The target is a TfoX-like protein from Gammaproteobacteria, possibly a single domain of it. Its binding site lies mainly along the C-terminal helix.

Target sequence: MTDHRLIDLPNIGAYSAHELERVDIVTAHDLRQLGAVQAFHRVWFHAERKPTENLLWALAGALDGRHWKSYDYHEKQALLNALEAHRKAQTLHDELQA

The starting design was a helical minibinder of 82 residues: SSSAEELEEEEEELIEILQILDELEERAMSAFRRAKRRRAQGGSSEAEREIIRALARLLVTIYSMIAMVSLMIAEIRRRASQ

Predicted starting complex, target first:
Amino acid sequence: MTDHRLIDLPNIGAYSAHELERVDIVTAHDLRQLGAVQAFHRVWFHAERKPTENLLWALAGALDGRHWKSYDYHEKQALLNALEAHRKAQTLHDELQA
Amino acid sequence: SSSAEELEEEEEELIEILQILDELEERAMSAFRRAKRRRAQGGSSEAEREIIRALARLLVTIYSMIAMVSLMIAEIRRRASQ
């Protein structure tokens, strides 16, 4: 009820909500289903100007109820490891011919 | 609910799993690159193309597992920081 819109989530302003909507992540529910790492990669993959890693922290914080600056080095490294592995899987998947 | 000690033990186990997955990735990637180099330098057979595709599918699986374990570690670190 209280977080139907992306902009109602912490860390998510009009710009970030618009970027998410461009890649079919329209509601807070959509973001929760996909998760921060996959959402970040989708925005990054389709963006003309690539987002910084600050967007990854912002998306993770939106789902966790935390300010994006509150993540420490070790939390960030785990998220980055997940992102890098996701990128590698997607690249190979796209190169495969079924 | 989990204690701080339980979270540390779970994180340590997942880090060990991640290390194993990293070694698997290295070996699979090495084999994949060698197979692709052989195809590029010589003629290729259908069997060789099938080997390359199989190694690629294996790598996708390994990366998916690495991503999953990394997200589990992120969640544990998040809970431990609270």

The target helix runs from a polar end at His74 and Glu75, past the small side chains of Ala78, Ala82, Ala85 and Ala89, to a hydrophobic patch at Leu92 and Leu96. The binder laid its second helix along this surface. All structures and binding effects described here were computed rather than measured. Each trial made one or more replacements in the incumbent, the best design up to that point, and was judged against it.

## Trial 1: R77V

The binder's Arg77 rested against target His74 and hydrogen-bonded to its backbone. Under R77V, predicted affinity moved downward. Valine touched target His74 and Glu75 but made no hydrogen bond, and binder Arg78 stopped packing against target Asp64. A short, branched side chain probably covered this end of the site poorly.

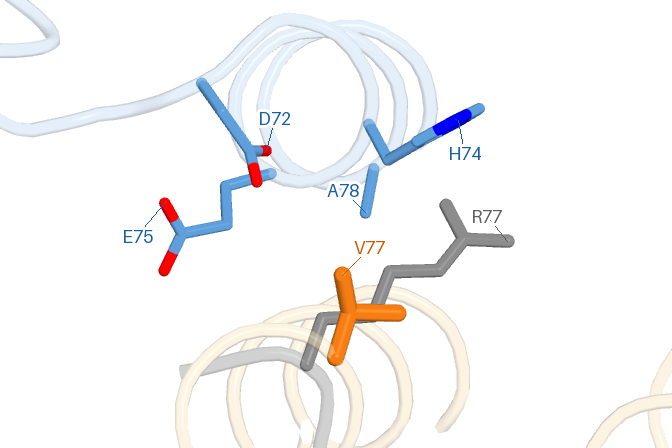
R77V beside target Asp72, His74, Glu75 and Ala78, with the old side chain gray, the new one orange and target residues blue. Throughout, dashed lines are the polar contacts of just the one model drawn; the text counts only contacts that most of the models share.

## Trial 2: Y63R

Tyr63, midway along the binder's second helix, lay against target Lys88, Ala89 and Leu92. When Y63R was applied, binding was predicted to weaken sharply. The variant could not be placed reliably on the target. Plausibly, it missed the aromatic ring and brought an unwelcome positive charge near target Lys88.

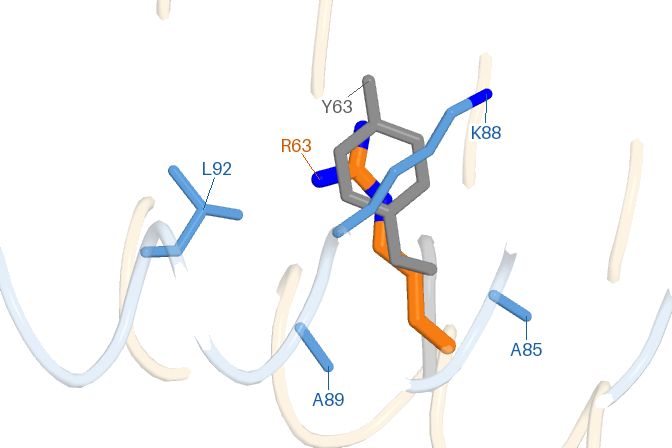
Y63R with target Ala85, Lys88, Ala89 and Leu92.

## Trial 3: V60M

Binder Val60 touched Leu92 in the target's hydrophobic patch. The V60M variant was predicted to bind about as tightly as the incumbent and was not kept. Methionine reached target His93 and Leu96 as well as Leu92, but the cost of ordering its flexible chain may have cancelled any gain.

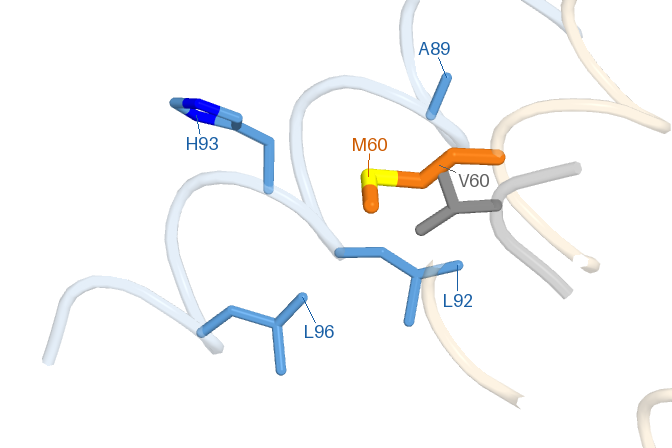
V60M among target Ala89, Leu92, His93 and Leu96.

## Trial 4: S64L and I66L

Binder Ser64 only grazed target Ala89, while binder Ile66 sat against target Ala85. I'd call S64L with I66L a heavy loser for predicted binding. No dependable model of the complex emerged. Extra bulk at 64 or altered branching at 66 could have spoiled the fit between helices, but the effects could not be separated.

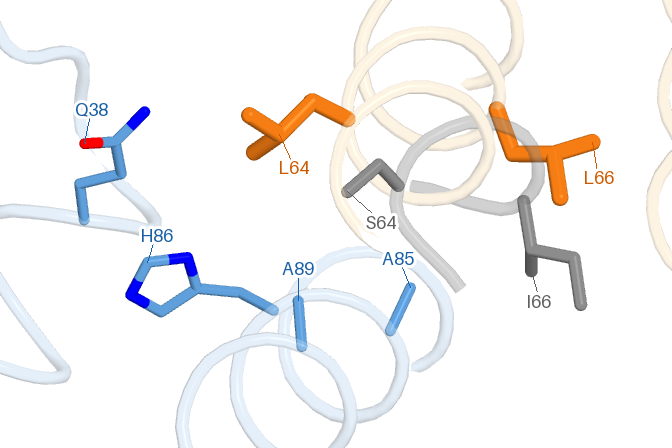
S64L and I66L with target Gln38, Ala85, His86 and Ala89.

## Trial 5: V60A and S70D

Binder Val60 met target Leu92, and binder Ser70 met target Asn81 and Ala82. Under V60A and S70D together, computed affinity fell steeply. The variant's position on the target was uncertain. Alanine may have given up hydrophobic contact, aspartate may have carried an unpaired charge into the interface, or both.

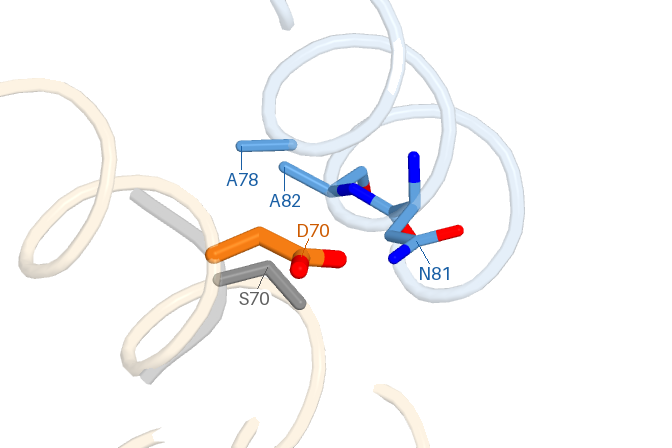
S70D near target Ala78, Asn81 and Ala82, with the variant overlaid on the earlier design's pose.

## Trial 6: S81M

Ser81, near the binder's C-terminus, brushed target Arg66 and Glu75. With S81M applied, the hold on the target was expected to weaken. Methionine only skimmed target Asp72. Binder Tyr63 gained contact with target Ala85, but binder Arg77 lost its hydrogen bond to target His74. A greasy side chain probably had little to gain at this charged rim.

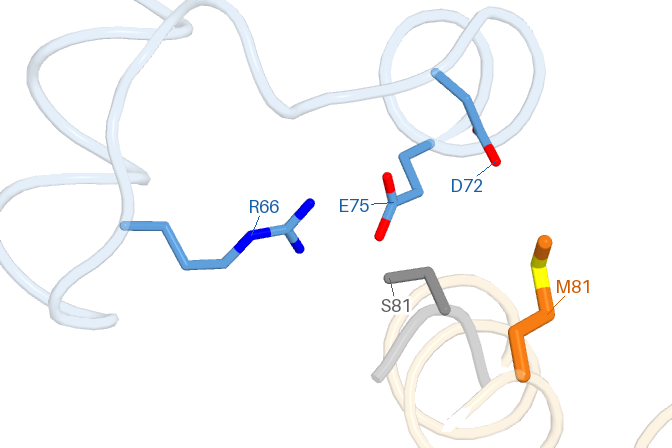
S81M near target Arg66, Asp72 and Glu75.

## Trial 7: S70N

Binder Ser70 lay against target Asn81 and Ala82. The S70N variant was predicted to bind more tightly than the starting design and became the incumbent. Asparagine kept the same partners, so the contacts alone did not explain the gain. Its larger, neutral amide may have filled the space better while remaining polar.

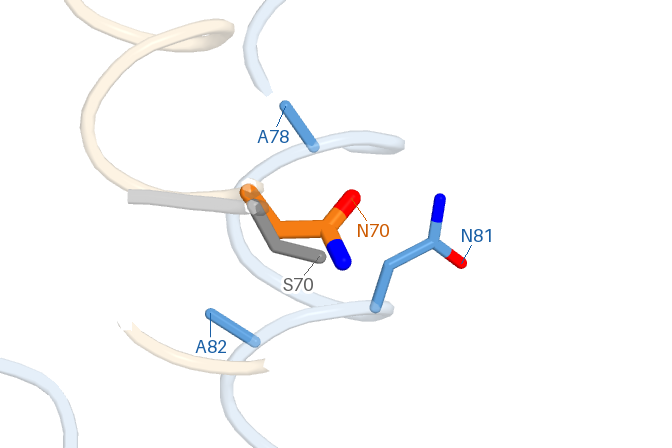
S70N beside target Ala78, Asn81 and Ala82.

## Trial 8: A56L

Binder Ala56 touched Leu96, at the far end of the target helix. I'd call A56L a winner for predicted binding, and it was carried forward with S70N. Leucine spanned target Leu92, Glu95 and Leu96. Binder Lys36 also gained a salt bridge to target Glu95, and binder Ala67 met target His86. The larger side chain likely buried hydrophobic surface that alanine had left exposed.

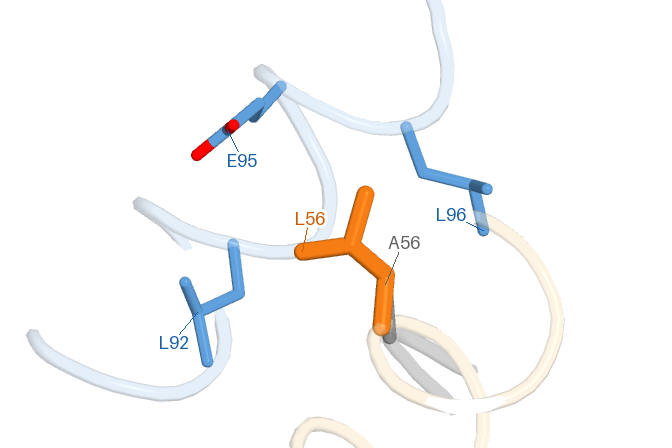
A56L with target Leu92, Glu95 and Leu96.

## Trial 9: R77K

Binder Arg77 still held target His74 through packing and a backbone hydrogen bond. Under R77K, modelled affinity dropped a long way. Lysine touched target His74 and Glu75 without that bond. Binder Ala67 parted from target Ala85 and His86, and binder Arg78 lost its salt bridge to target Asp64. Positive charge alone seemed insufficient, perhaps because arginine's broad, flat tip mattered.

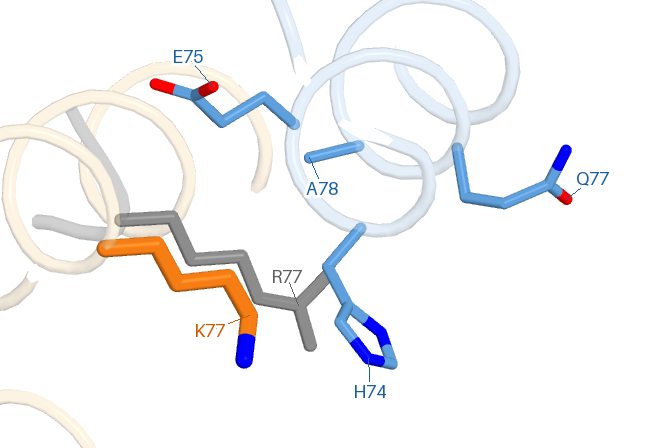
R77K beside target His74, Glu75, Gln77 and Ala78.

## Trial 10: R77G

R77G removed the binder side chain that leaned on target His74. With it applied, binding was predicted to weaken greatly. Glycine scarcely reached target Glu75. Binder Asn70 gained a hydrogen bond to target Asn81, but binder Leu71 and Ala74 lost their respective contacts with target Val37 and Leu79. Lost packing and glycine's low helix propensity probably both contributed.

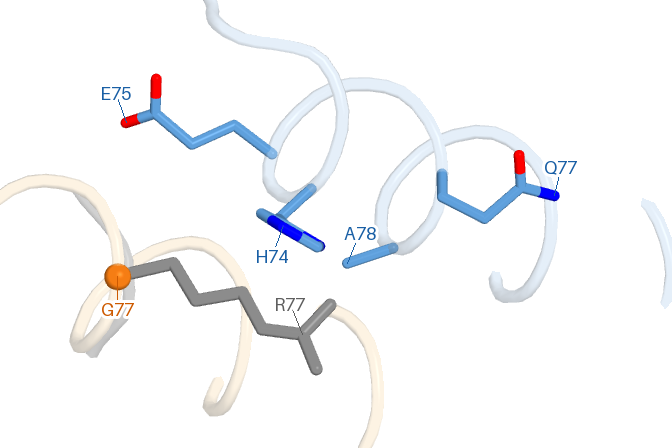
R77G with target His74, Glu75, Gln77 and Ala78.

## Trial 11: K36R

Lys36, on the binder's first helix, formed a salt bridge with target Glu95. The K36R variant was computed to bind about as tightly as the incumbent, which stayed in place. Arginine made the same bridge, suggesting that either positive side chain could serve here.

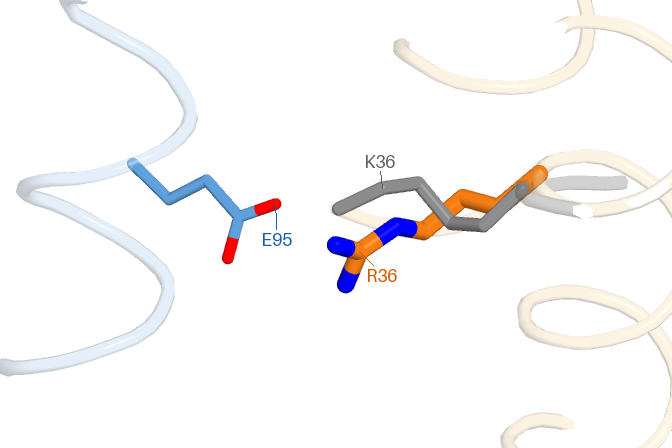
K36R opposite target Glu95.

## Trial 12: V60T

In the incumbent, binder Val60 nestled against target Leu92 and His93. I'd call V60T a loser for predicted binding, by a wide margin. Threonine contacted target Ala89 instead, and binder Lys36 and Leu56 both lost hold of target Glu95. Because threonine is close to valine in shape, the likely problem was a hydroxyl group in hydrophobic surroundings.

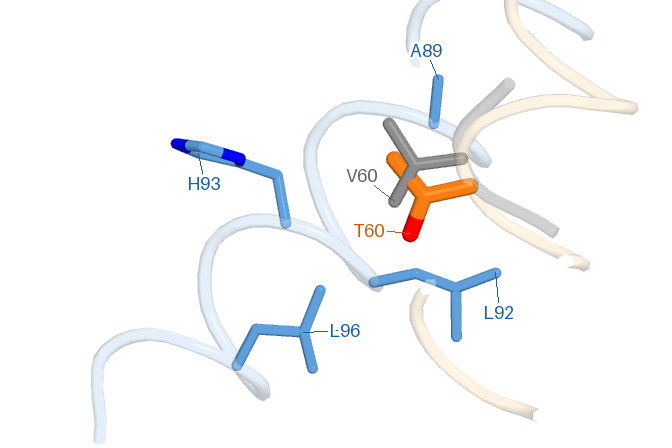
V60T among target Ala89, Leu92, His93 and Leu96.

## Trial 13: S81W

Binder Ser81 made only glancing contact with target Arg66, Asp72 and Glu75. Under S81W, predicted affinity moved far downward. Tryptophan merely brushed target Asp72 and Glu75, a change too small to explain such a loss. As with methionine, hydrophobic bulk seemed ill suited to this polar edge.

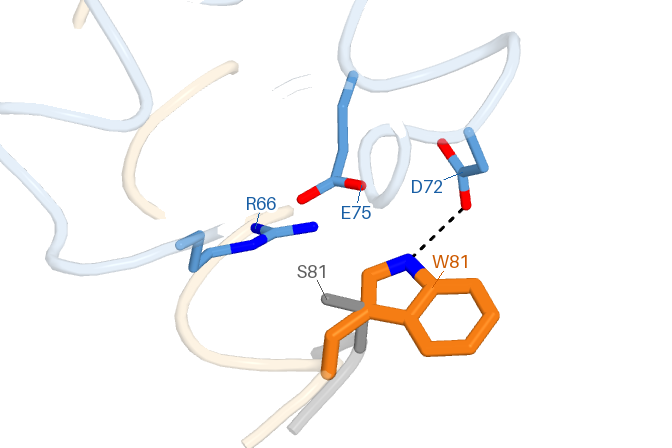
S81W near target Arg66, Asp72 and Glu75.

## Trial 14: R53V

Binder Arg53 lay against target Leu96. When R53V was applied, the modelled association weakened. Valine hardly reached that leucine. Arginine's long carbon stem had probably supplied packing that a shorter side chain could not, even a more hydrophobic one.

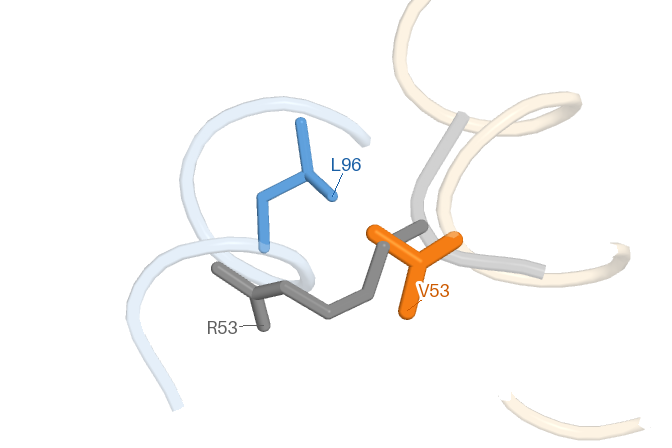
R53V beside target Leu96.

## Trial 15: V60P and S64K

Binder Val60 contacted target Leu92 and His93, and binder Ser64 skimmed target Ala89. The variant with V60P and S64K was predicted to bind much less tightly than the incumbent. Proline met target Ala89 and Leu92, while lysine found no lasting partner. Binder Phe32 gained target Leu92, and binder Tyr63 took over from binder Ala67 against target Ala85, but binder Arg53 and Arg57 both left target Leu96. Proline may have distorted the helix, although it was not tested alone.

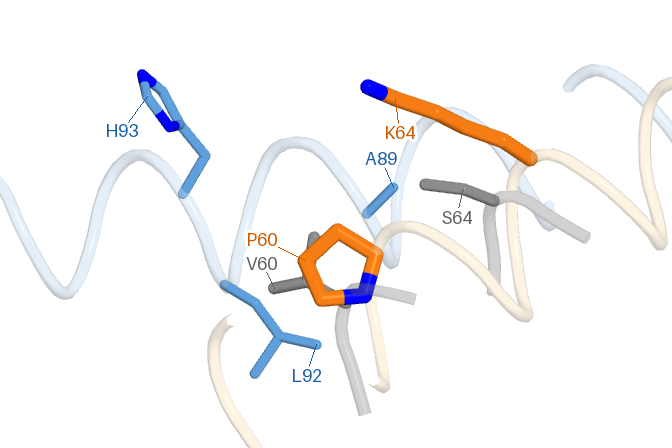
V60P and S64K with target Ala89, Leu92 and His93.

## Trial 16: I73K

Binder Ile73 covered target Ala78. I'd call I73K a severe loser for computed binding. Lysine made only faint contact with that alanine. Although binder Arg77 picked up target Glu75, binder Val60, Ala67 and Leu71 lost target His93, His86 and Val37, respectively. Putting a charge on a nonpolar spot may have loosened packing along the helix.

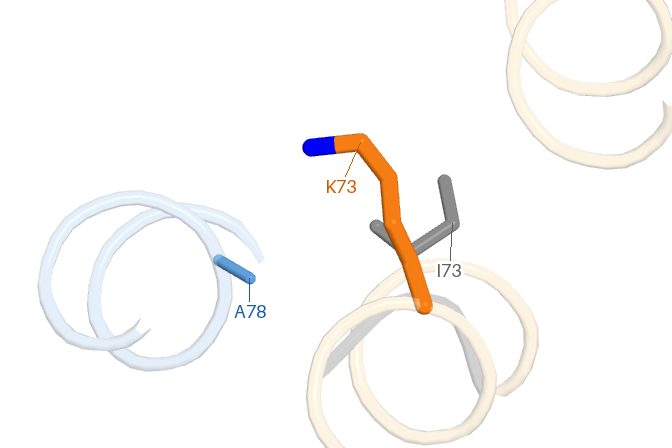
I73K beside target Ala78.

## Trial 17: V60I and R77Y

Binder Val60 sat against target Leu92 and His93, while binder Arg77 packed and hydrogen-bonded at target His74. Under V60I and R77Y together, predicted affinity moved upward, and both replacements were kept. Isoleucine retained valine's partners. Tyrosine lay across target His74, Glu75 and Ala78 without the backbone hydrogen bond. Binder Ala67 and Leu71 lost contact with target His86 and Val37, but the binder's own Glu75 no longer sat near the like charge of target Asp64. A flat ring at 77, fuller packing at 60 or reduced repulsion could each have helped, so neither replacement earned sole credit.

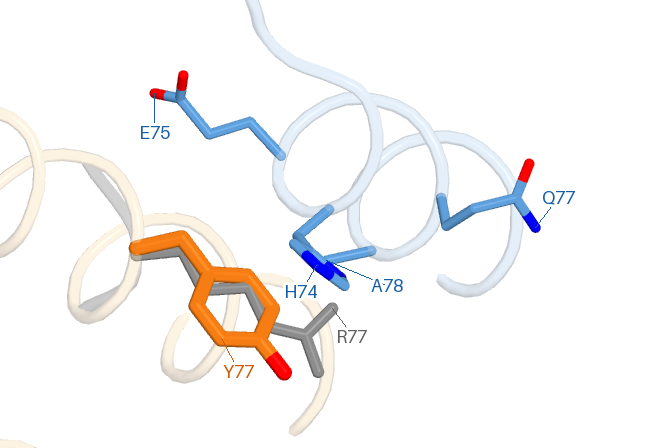
R77Y with target His74, Glu75, Gln77 and Ala78.

## The final design

The best design carried A56L, V60I, S70N and R77Y. It was predicted to bind far better than the starting design, and its interface was modelled with confidence.

Final sequence: SSSAEELEEEEEELIEILQILDELEERAMSAFRRAKRRRAQGGSSEAEREIIRALLRLLITIYSMIAMVNLMIAEIYRRASQ

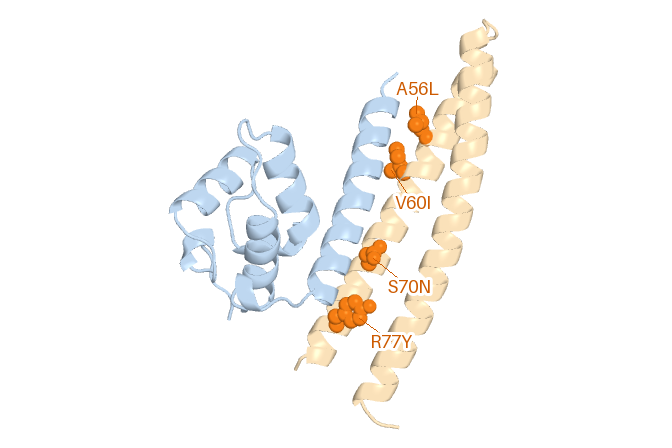
The final complex, with the target pale blue, the binder pale orange and side chains that differ from the start as orange spheres.

## What the target wants

The predictions favored a binder helix with nonpolar cover for the patch around target Leu92 and Leu96. On the binder, that meant leucine at 56 alongside Leu59, a hydrophobic residue such as isoleucine or valine at 60, and the long reach of Arg53. Lysine or arginine at binder position 36 paired with target Glu95.

Along the middle of the binder helix, they favored Tyr63, a neutral asparagine at 70 and the nonpolar Ile73. Opposite target His74, position 77 did best with a large side chain ending in a flat group: arginine, or tyrosine when accompanied by Ile60.

The predictions argued against positive charge at binder positions 63 and 73, threonine at 60, valine at 53, small residues or lysine at 77, and hydrophobic bulk at 81. Alanine or proline at 60, larger residues at 64, leucine at 66 and aspartate at 70 were tried only in pairs that fared badly, so each remained suspect without being individually to blame.